Substitutions in a minibinder against a DUF7674 protein

The target was a DUF7674 domain-containing protein from a Gammaproteobacteria bacterium. Its binding site spanned helices and loops, mixing aromatic side chains with acidic ones and exposed backbone.

Target sequence: MTLLELYNTCRKRFPELVHKVDEEHKRLWGSVGEEFAYSWFETLAHTLNHEMNHGVDPVELAGLFEYLEETYLTGDEEVKNCIDVGFTESLFWQVPPTKAARYWLLLPNTLKDLYIDFHDTKPA

Starting binder, 68 residues: SERRAERRAPFREENEVFIEQRIEDTGVDAEIEEALDEFSEVEDSDNLDEFQDSLEAVPEAFNAKAAQ

Co-folded model of the target and the binder:
């Protein structure tokens, strides 16, 4: 799986979430496009962090987390790097530990390992 | 880790393309130049707060100029 395939497949699988992320990315950077996948996936993480802070049911995020694990495991090196430094590095930023704990429990082990590798700790 | 900066290079390249497009569209002022300098100083930081704050400040500076 290539980075372009990741970008396009994500849009088909999660159209409502993608719309939210696209609008936030356009607000910040003035545009959205497949050539800016790292920036887009970083914005995805911030969108999820915002939803966590507003108490979204963790089950609502589970499908996306599972998709990103599957994509990490089957993707090329650029896909793996994008999920690592674009998405996972930024996940849980400014989410209080008491809120983050519920979502961490549902986070797949692959993504947990990426998070801990960078942060040296859990978010909760 | 210490190799995080190298892993971030593609992300940084994307940001630079956005920045070039925004400079062409809106121009620069002192606030934009300051934000770009800070972003350059922290682009490989393991301090997540510093990195994320600088990453947000750049597009916000361009958006503030565009609103003038």
């Amino acid at each position: 799986m290539t980075l372009l395939e990741l970008y396009n497949t994500c849009r088909k699988r999660f159209p409502e979430l993608v719309h939210k992320v696209d609008e936030e990315h356009k607000r910040l950077w003035g545009s959205v496009g497949e050539e800016f996948a790292y920036s887009w996936f970083e914005t995805l993480a911030h969108t999820l962090n915002h939803e966590m802070n507003h108490g979204v049911d963790p089950v609502e995020l589970a499908g996306l987390f599972e998709y990103l694990e599957e994509t990490y495991l089957t993707g090329d090196e650029e896909v793996k790097n994008c999920i690592d430094v674009g998405f996972t590095e930024s996940l849980f930023w400014q989410v209080p530990p008491t809120k983050a704990a519920r979502y961490w429990l549902l986070l797949p082990n692959t993504l947990k390992d990426l998070y801990i590798d960078f942060h040296d700790t859990k978010p909760a | 880790s210490e190799r995080r900066a190298e892993r971030r290079a593609p992300f940084r390249e994307e940001n630079e393309v956005f920045i070039e497009q925004r400079i062409e569209d809106t121009g620069v002022d002192a606030e934009i130049e300051e934000a770009l300098d800070e972003f350059s100083e922290v682009e490989d930081s393991d301090n997540l707060d510093e990195f994320q704050d600088s990453l947000e400040a750049v597009p916000e500076a361009f958006n503030a100029k565009a609103a003038q």

Every structure and outcome here was computed from models of the complex, not measured. The binder initially met the target through helix 1, with contacts from Arg4 to Arg22, and helix 3, with contacts from Leu48 to Asn63. A script chose substitutions in the binder, and each mutant was built from and compared with the current lead, the best design up to that point.

After Gln21Trp and Glu56Val, the binder showed a large predicted loss in affinity relative to the starting design. Gln21 had only grazed the target's Ser31 and Phe36, and Glu56 its Trp93. The mutant could not be placed reliably on the target, and such light contacts did not explain why.

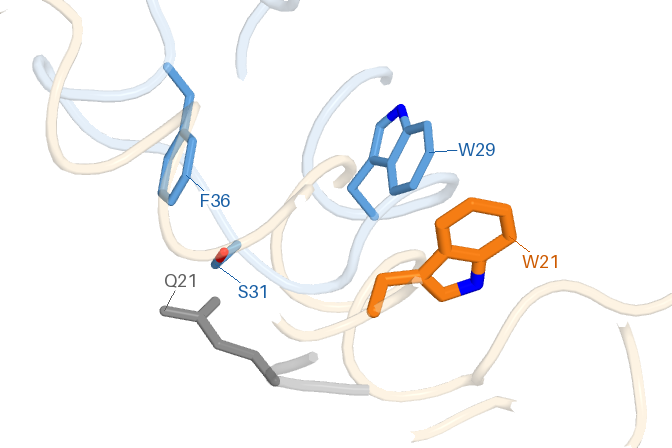
Gln21Trp overlaid on the earlier pose near target Trp29, Ser31 and Phe36, with the old side chain gray, the new one orange and target residues blue. In every panel, a dashed line is a polar contact in that particular model; only those that persist from model to model count as bonds in the text.

With Pro10Met and Asn63Lys, modelled binding moved sharply downward. Pro10 had rested against the target's Tyr38, while Asn63 had hydrogen-bonded to the target backbone at Arg27 and Leu28. No dependable complex emerged, and either substitution could have been responsible.

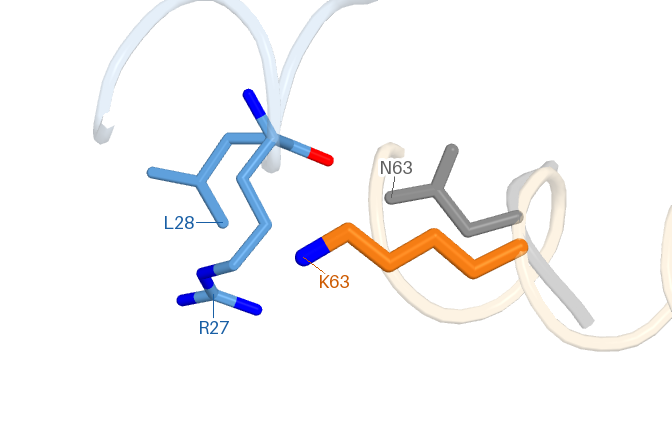
Asn63Lys overlaid on the earlier pose beside target Arg27 and Leu28.

The Pro10Tyr mutant was expected to bind far less tightly than the current lead. This substitution alone left the binding pose uncertain. Proline's compact ring had fitted against target Tyr38, and a large, rigid aromatic group may have been hard to accommodate there.

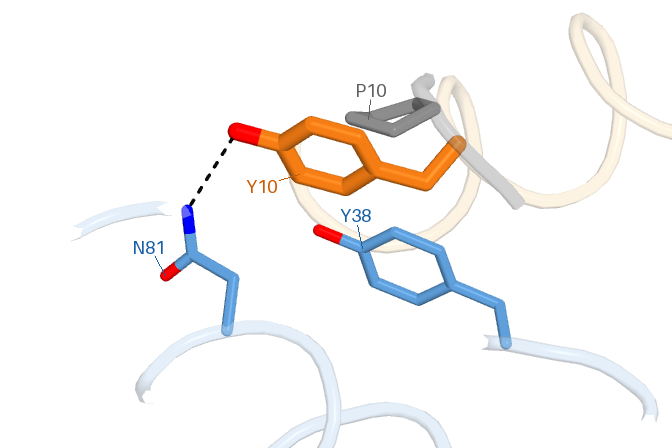
Pro10Tyr with target Tyr38 and Asn81.

Carrying Leu48Trp, the binder was impaired in predicted binding. In helix 3, leucine had touched the target's Trp93 and His119, and tryptophan also reached its Glu89, Ser90 and Phe118. However, binder Asp49 lost its hydrogen bond to target Trp93, and binder Leu55 and Asn63 lost contacts too. The larger ring may have gained surface at its neighbors' expense.

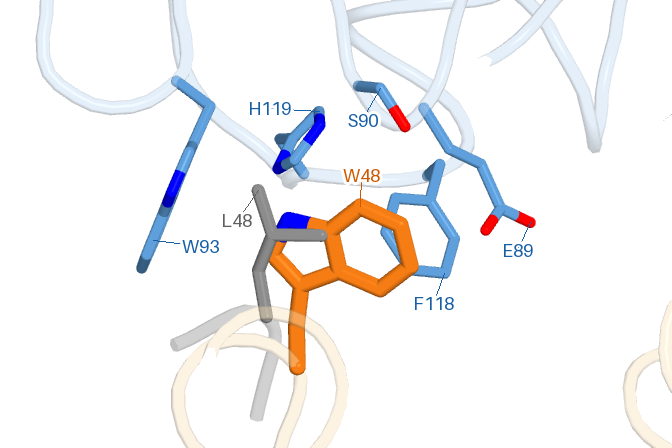
Leu48Trp among target Glu89, Ser90, Trp93, Phe118 and His119.

After Glu14Gln, computed affinity fell far below that of the current lead. This helix 1 glutamate had hydrogen-bonded to the target backbone at Ala37, Tyr38 and Ser39. Glutamine kept a similar arrangement, with target Glu35 replacing Ala37. Consecutive backbone NH groups make a good site for a negative charge, so a neutral amide was probably a poorer partner despite its similar shape.

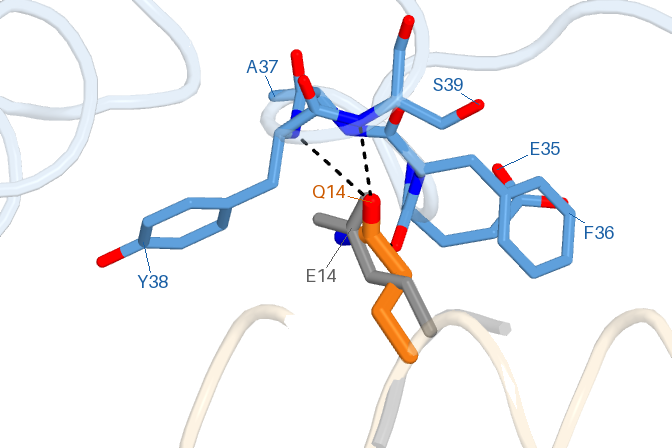
Glu14Gln beside the target stretch from Glu35 to Ser39.

Per the model, binding moved upward after Phe18Leu. Leucine lay against the same target residues as phenylalanine: His25, Trp29 and Phe36. Nearby, binder Ile19 and Arg22 gained contact with target Trp29, and binder Gln21 hydrogen-bonded to target Ser31. The smaller hydrophobic side chain may have let helix 1 settle better into this aromatic patch. This mutant became the current lead.

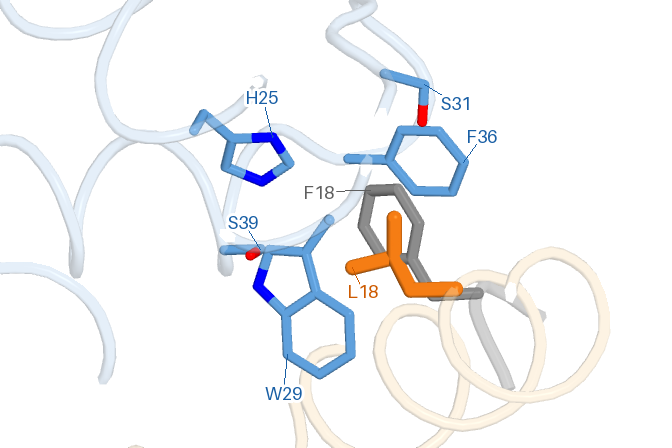
Phe18Leu with target His25, Trp29 and Phe36.

The mutant combining Asn15Glu and Val58Gln was predicted to bind much less tightly than the new lead, and its placement was unresolved. Asn15 had brushed target Trp29 and Ser39, while Val58 had leaned on that same tryptophan. Added polarity around its ring could have been costly, as could another acid beside binder Glu14.

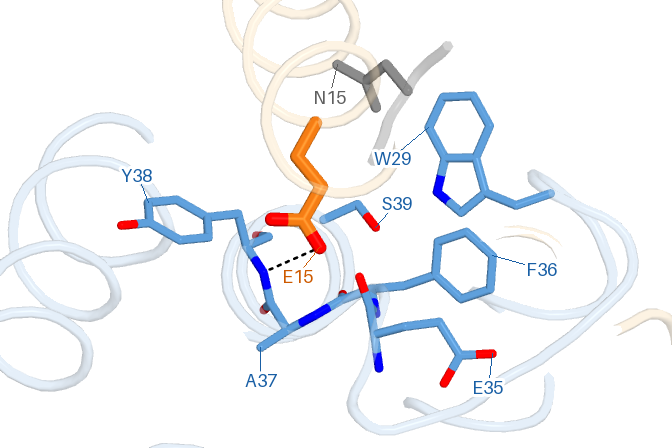
Asn15Glu near target Trp29 and the stretch from Glu35 to Ser39.

Carrying Asp53Tyr and Leu55Tyr in helix 3, the binder was severely impaired in modelled binding. The original contacts had been faint, Asp53 with target Trp93 and Leu55 with target Trp29 and Glu42. The tyrosines may have been too bulky, but there was no trustworthy pose in which to check.

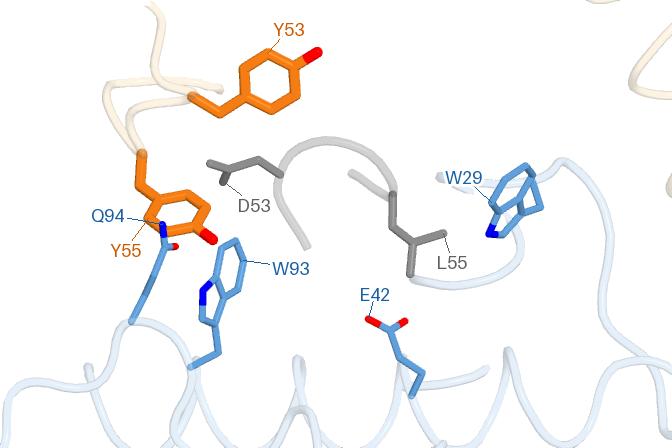
Asp53Tyr and Leu55Tyr overlaid on the earlier pose near target Trp29, Glu42, Trp93 and Gln94.

After Asn63Thr, the binder lost predicted affinity. In the current lead, asparagine hydrogen-bonded to the backbone of target Arg27, and threonine reached that of Leu28 as well. Elsewhere, binder Glu14 lost packing against target Glu35 and Ala37, and binder Gln21 lost its bond to target Ser31. Those losses may have outweighed the local gain.

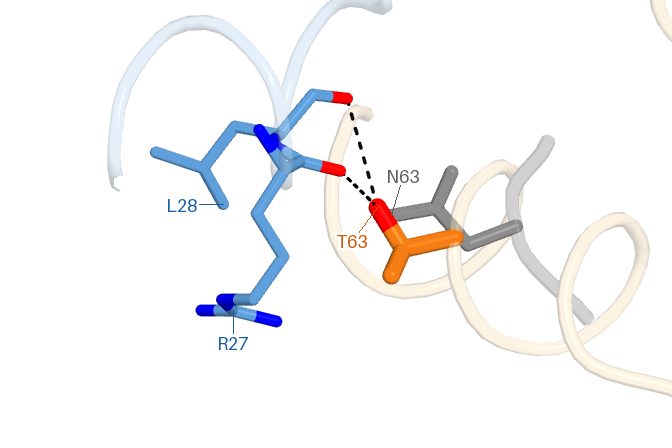
Asn63Thr beside target Arg27 and Leu28.

With Arg4Ile and Gln52Glu together, computed binding moved upward. Arg4 had formed salt bridges with target Asp84 and Glu89, whereas isoleucine kept only the contact with target Phe118. Glu52 retained glutamine's hydrogen bonds to target His46 and Ser90 and its contact with Trp93, but brought a negative charge near the target's Glu42.

Lost salt bridges and a possible repulsion did not readily explain a gain. Glutamate may have accepted stronger hydrogen bonds, or isoleucine may have suited the phenylalanine, but neither was tested alone. Both were carried forward with Phe18Leu in the current lead.

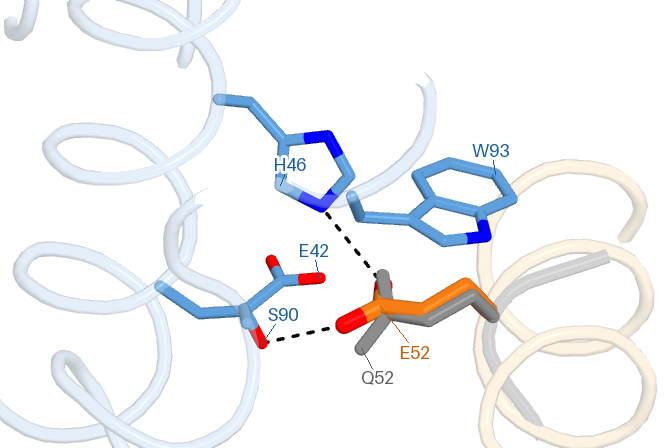
Gln52Glu with target Glu42, His46, Ser90 and Trp93.

The Glu16Asp mutant was expected to bind far less tightly than this lead, and it yielded no convincing complex. Glu16 had made no consistent contact with the target, so the interface offered no explanation. Aspartate favors helices less than glutamate does and may have unsettled helix 1.

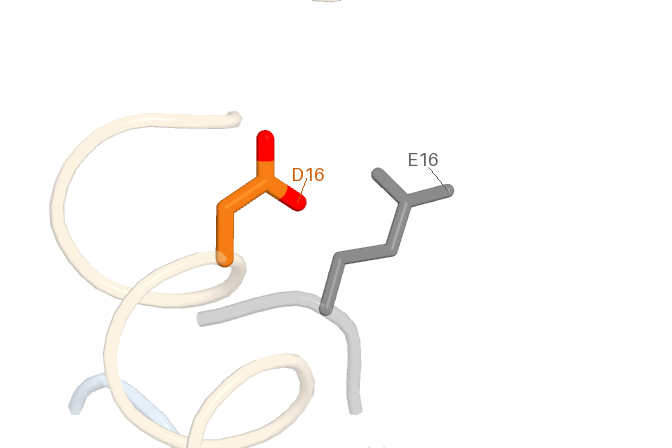
Glu16Asp overlaid on the earlier pose, with no target residue close enough to draw.

Carrying Glu14Asp, the binder was weakened in predicted binding. Aspartate preserved the charge and the hydrogen bonds to the target backbone at Ala37, Tyr38 and Ser39, but packing that had run from target Glu35 to Tyr38 shrank to Phe36 alone. Taken with Glu14Gln, this suggested that both charge and reach mattered.

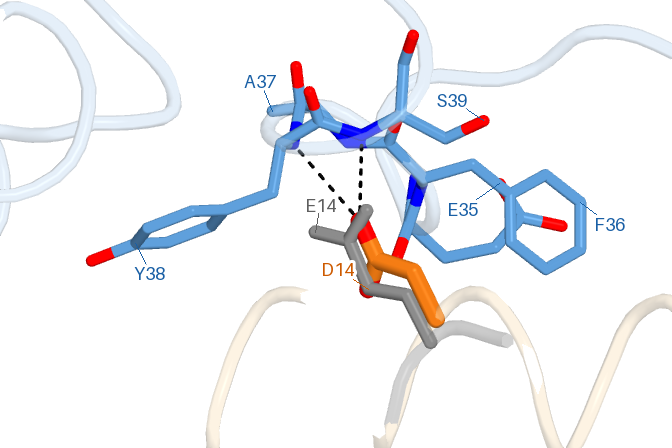
Glu14Asp beside the target stretch from Glu35 to Ser39.

After Phe11Leu and Glu52Asn, modelled affinity was about level with the current lead, which was retained. Leu11 still touched target Tyr38 and Ser39 but no longer Glu42. Asn52 lay against target His46 and Trp93, giving up the hydrogen bonds to His46 and Ser90 but also removing the charge near target Glu42. Losses and gains may have cancelled.

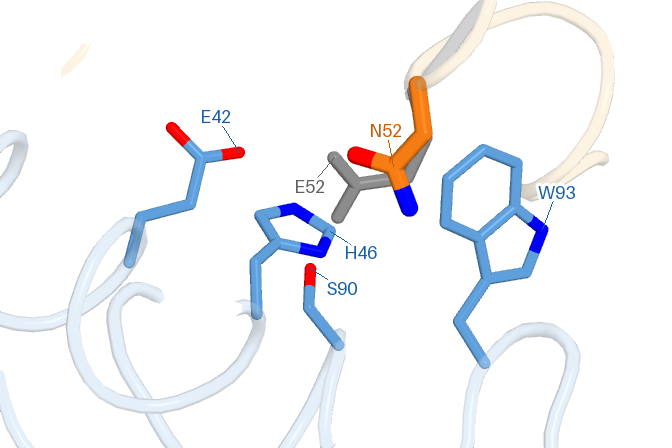
Glu52Asn with target Glu42, His46, Ser90 and Trp93.

Predicted binding dropped steeply after Arg7Lys and Arg22Lys, leaving no reliable pose. Arg7 had formed a salt bridge with target Asp84, a backbone hydrogen bond with Asn81 and a contact with Val85. Arg22 had bonded to the backbone of target Leu28 and lain against Trp29. Lysine kept the charge, so arginine's longer reach or flat guanidinium group probably mattered at one or both positions.

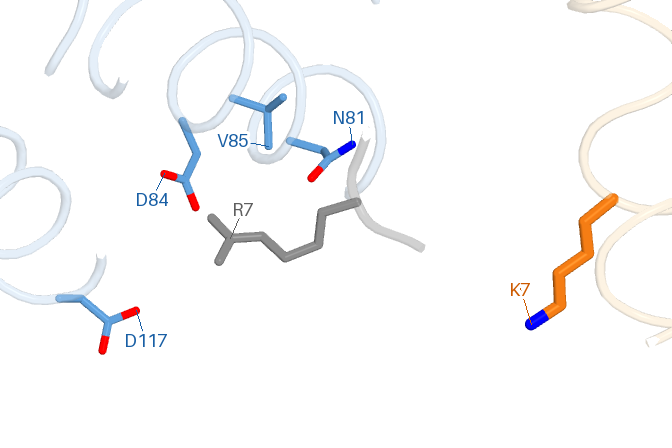
Arg7Lys overlaid on the earlier pose near target Asn81, Asp84 and Val85.

The mutant with Arg7Tyr and Arg22Asn was also expected to bind far less tightly, and it could not be positioned with confidence. Tyrosine could not replace the salt bridge to target Asp84, and asparagine was probably too short to engage both target Leu28 and Trp29. Again, the effects could not be separated.

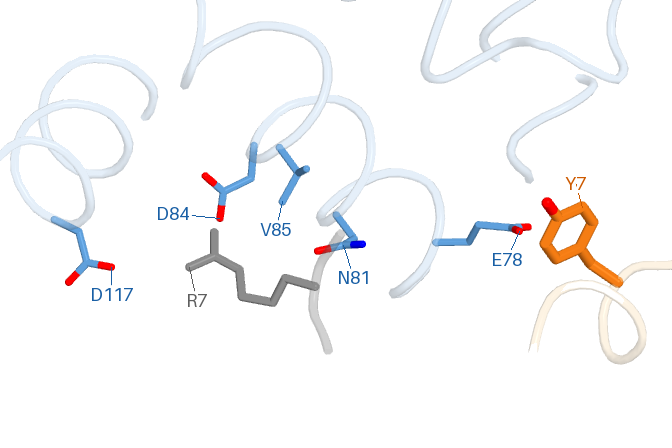
Arg7Tyr overlaid on the earlier pose near target Asn81, Asp84 and Val85.

Carrying Phe51Leu, the binder was greatly impaired in computed binding. Phenylalanine had only skimmed target Glu89, and leucine made no lasting contact with the target. So small an interface change did not account for the loss. The ring may instead have supported helix 3 within the binder's own fold.

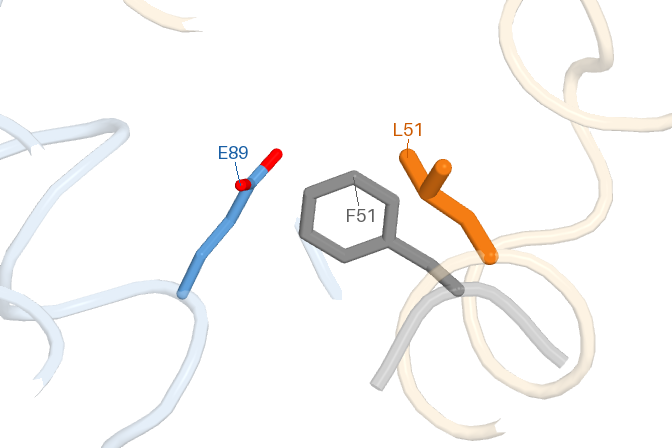
Phe51Leu near target Glu89.

After Pro10Lys, predicted affinity roughly matched the current lead, and the substitution was not kept. Lysine touched target Tyr38 as proline had, and binder Arg7 gained a salt bridge to target Glu89. Proline therefore seemed dispensable. A flexible chain may have fitted where tyrosine's ring had not, although tyrosine was tried in an earlier design.

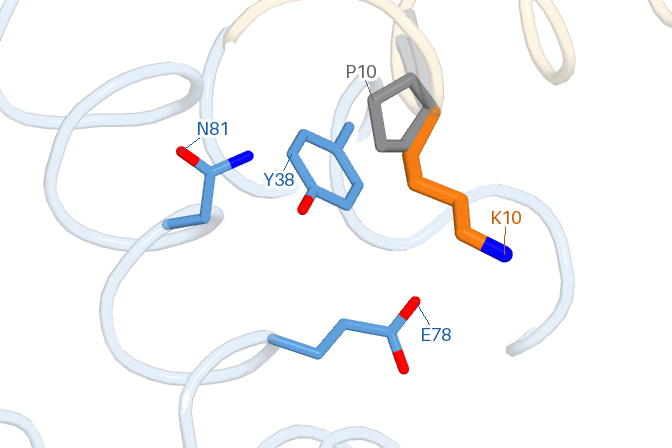
Pro10Lys with target Tyr38, Glu78 and Asn81.

With Val17Ile and Leu18Val, modelled binding moved far downward and the pose became uncertain. Val17 had touched target Phe36, and Leu18 had sat among target His25, Trp29 and Phe36. Valine may have been too short to fill the space that suited leucine, or the larger isoleucine may have crowded the patch.

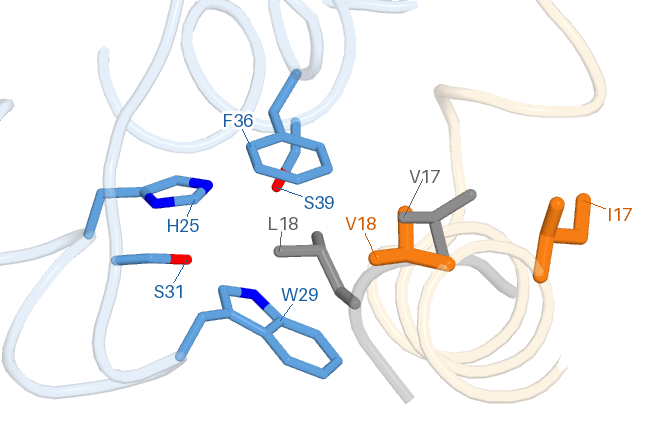
Val17Ile and Leu18Val overlaid on the earlier pose near target His25, Trp29 and Phe36.

The best design overall carried Arg4Ile, Phe18Leu and Gln52Glu. It was predicted to bind far better than the starting design, with a confidently modelled interface.

Final sequence: SERIAERRAPFREENEVLIEQRIEDTGVDAEIEEALDEFSEVEDSDNLDEFEDSLEAVPEAFNAKAAQ

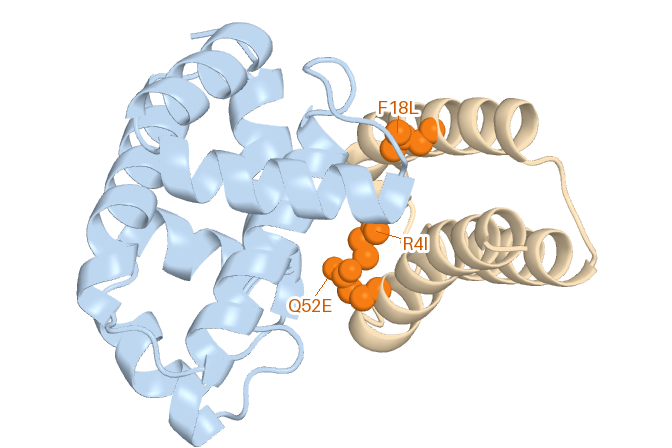
The whole final complex, with the target pale blue, the binder pale orange and the side chains changed by Arg4Ile, Phe18Leu and Gln52Glu as orange spheres.

The clearest preferences in these predictions lay in binder helix 1. They favored glutamate at position 14, with the charge and length to meet the target backbone from Ala37 to Ser39, and a medium-sized hydrophobic leucine at 18, against target His25, Trp29 and Phe36. In helix 3, they preferred leucine to tryptophan at 48, beside target Trp93, and asparagine to threonine at 63, by the backbone of target Arg27 and Leu28.

On evidence from paired substitutions only, the predictions also favored keeping binder Arg7 and Arg22, facing target Asp84 and Trp29 respectively, and combining a hydrophobic Ile4 by target Phe118 with Glu52 by target His46 and Ser90. The binder tolerated lysine at 10, and leucine at 11 together with asparagine at 52.

The predictions disfavored every mutant that introduced a tyrosine or tryptophan, as well as the pair that placed glutamate and glutamine near target Trp29. They also favored leaving binder Glu16 and Phe51 alone, since having little contact with the target did not make a residue safe to change.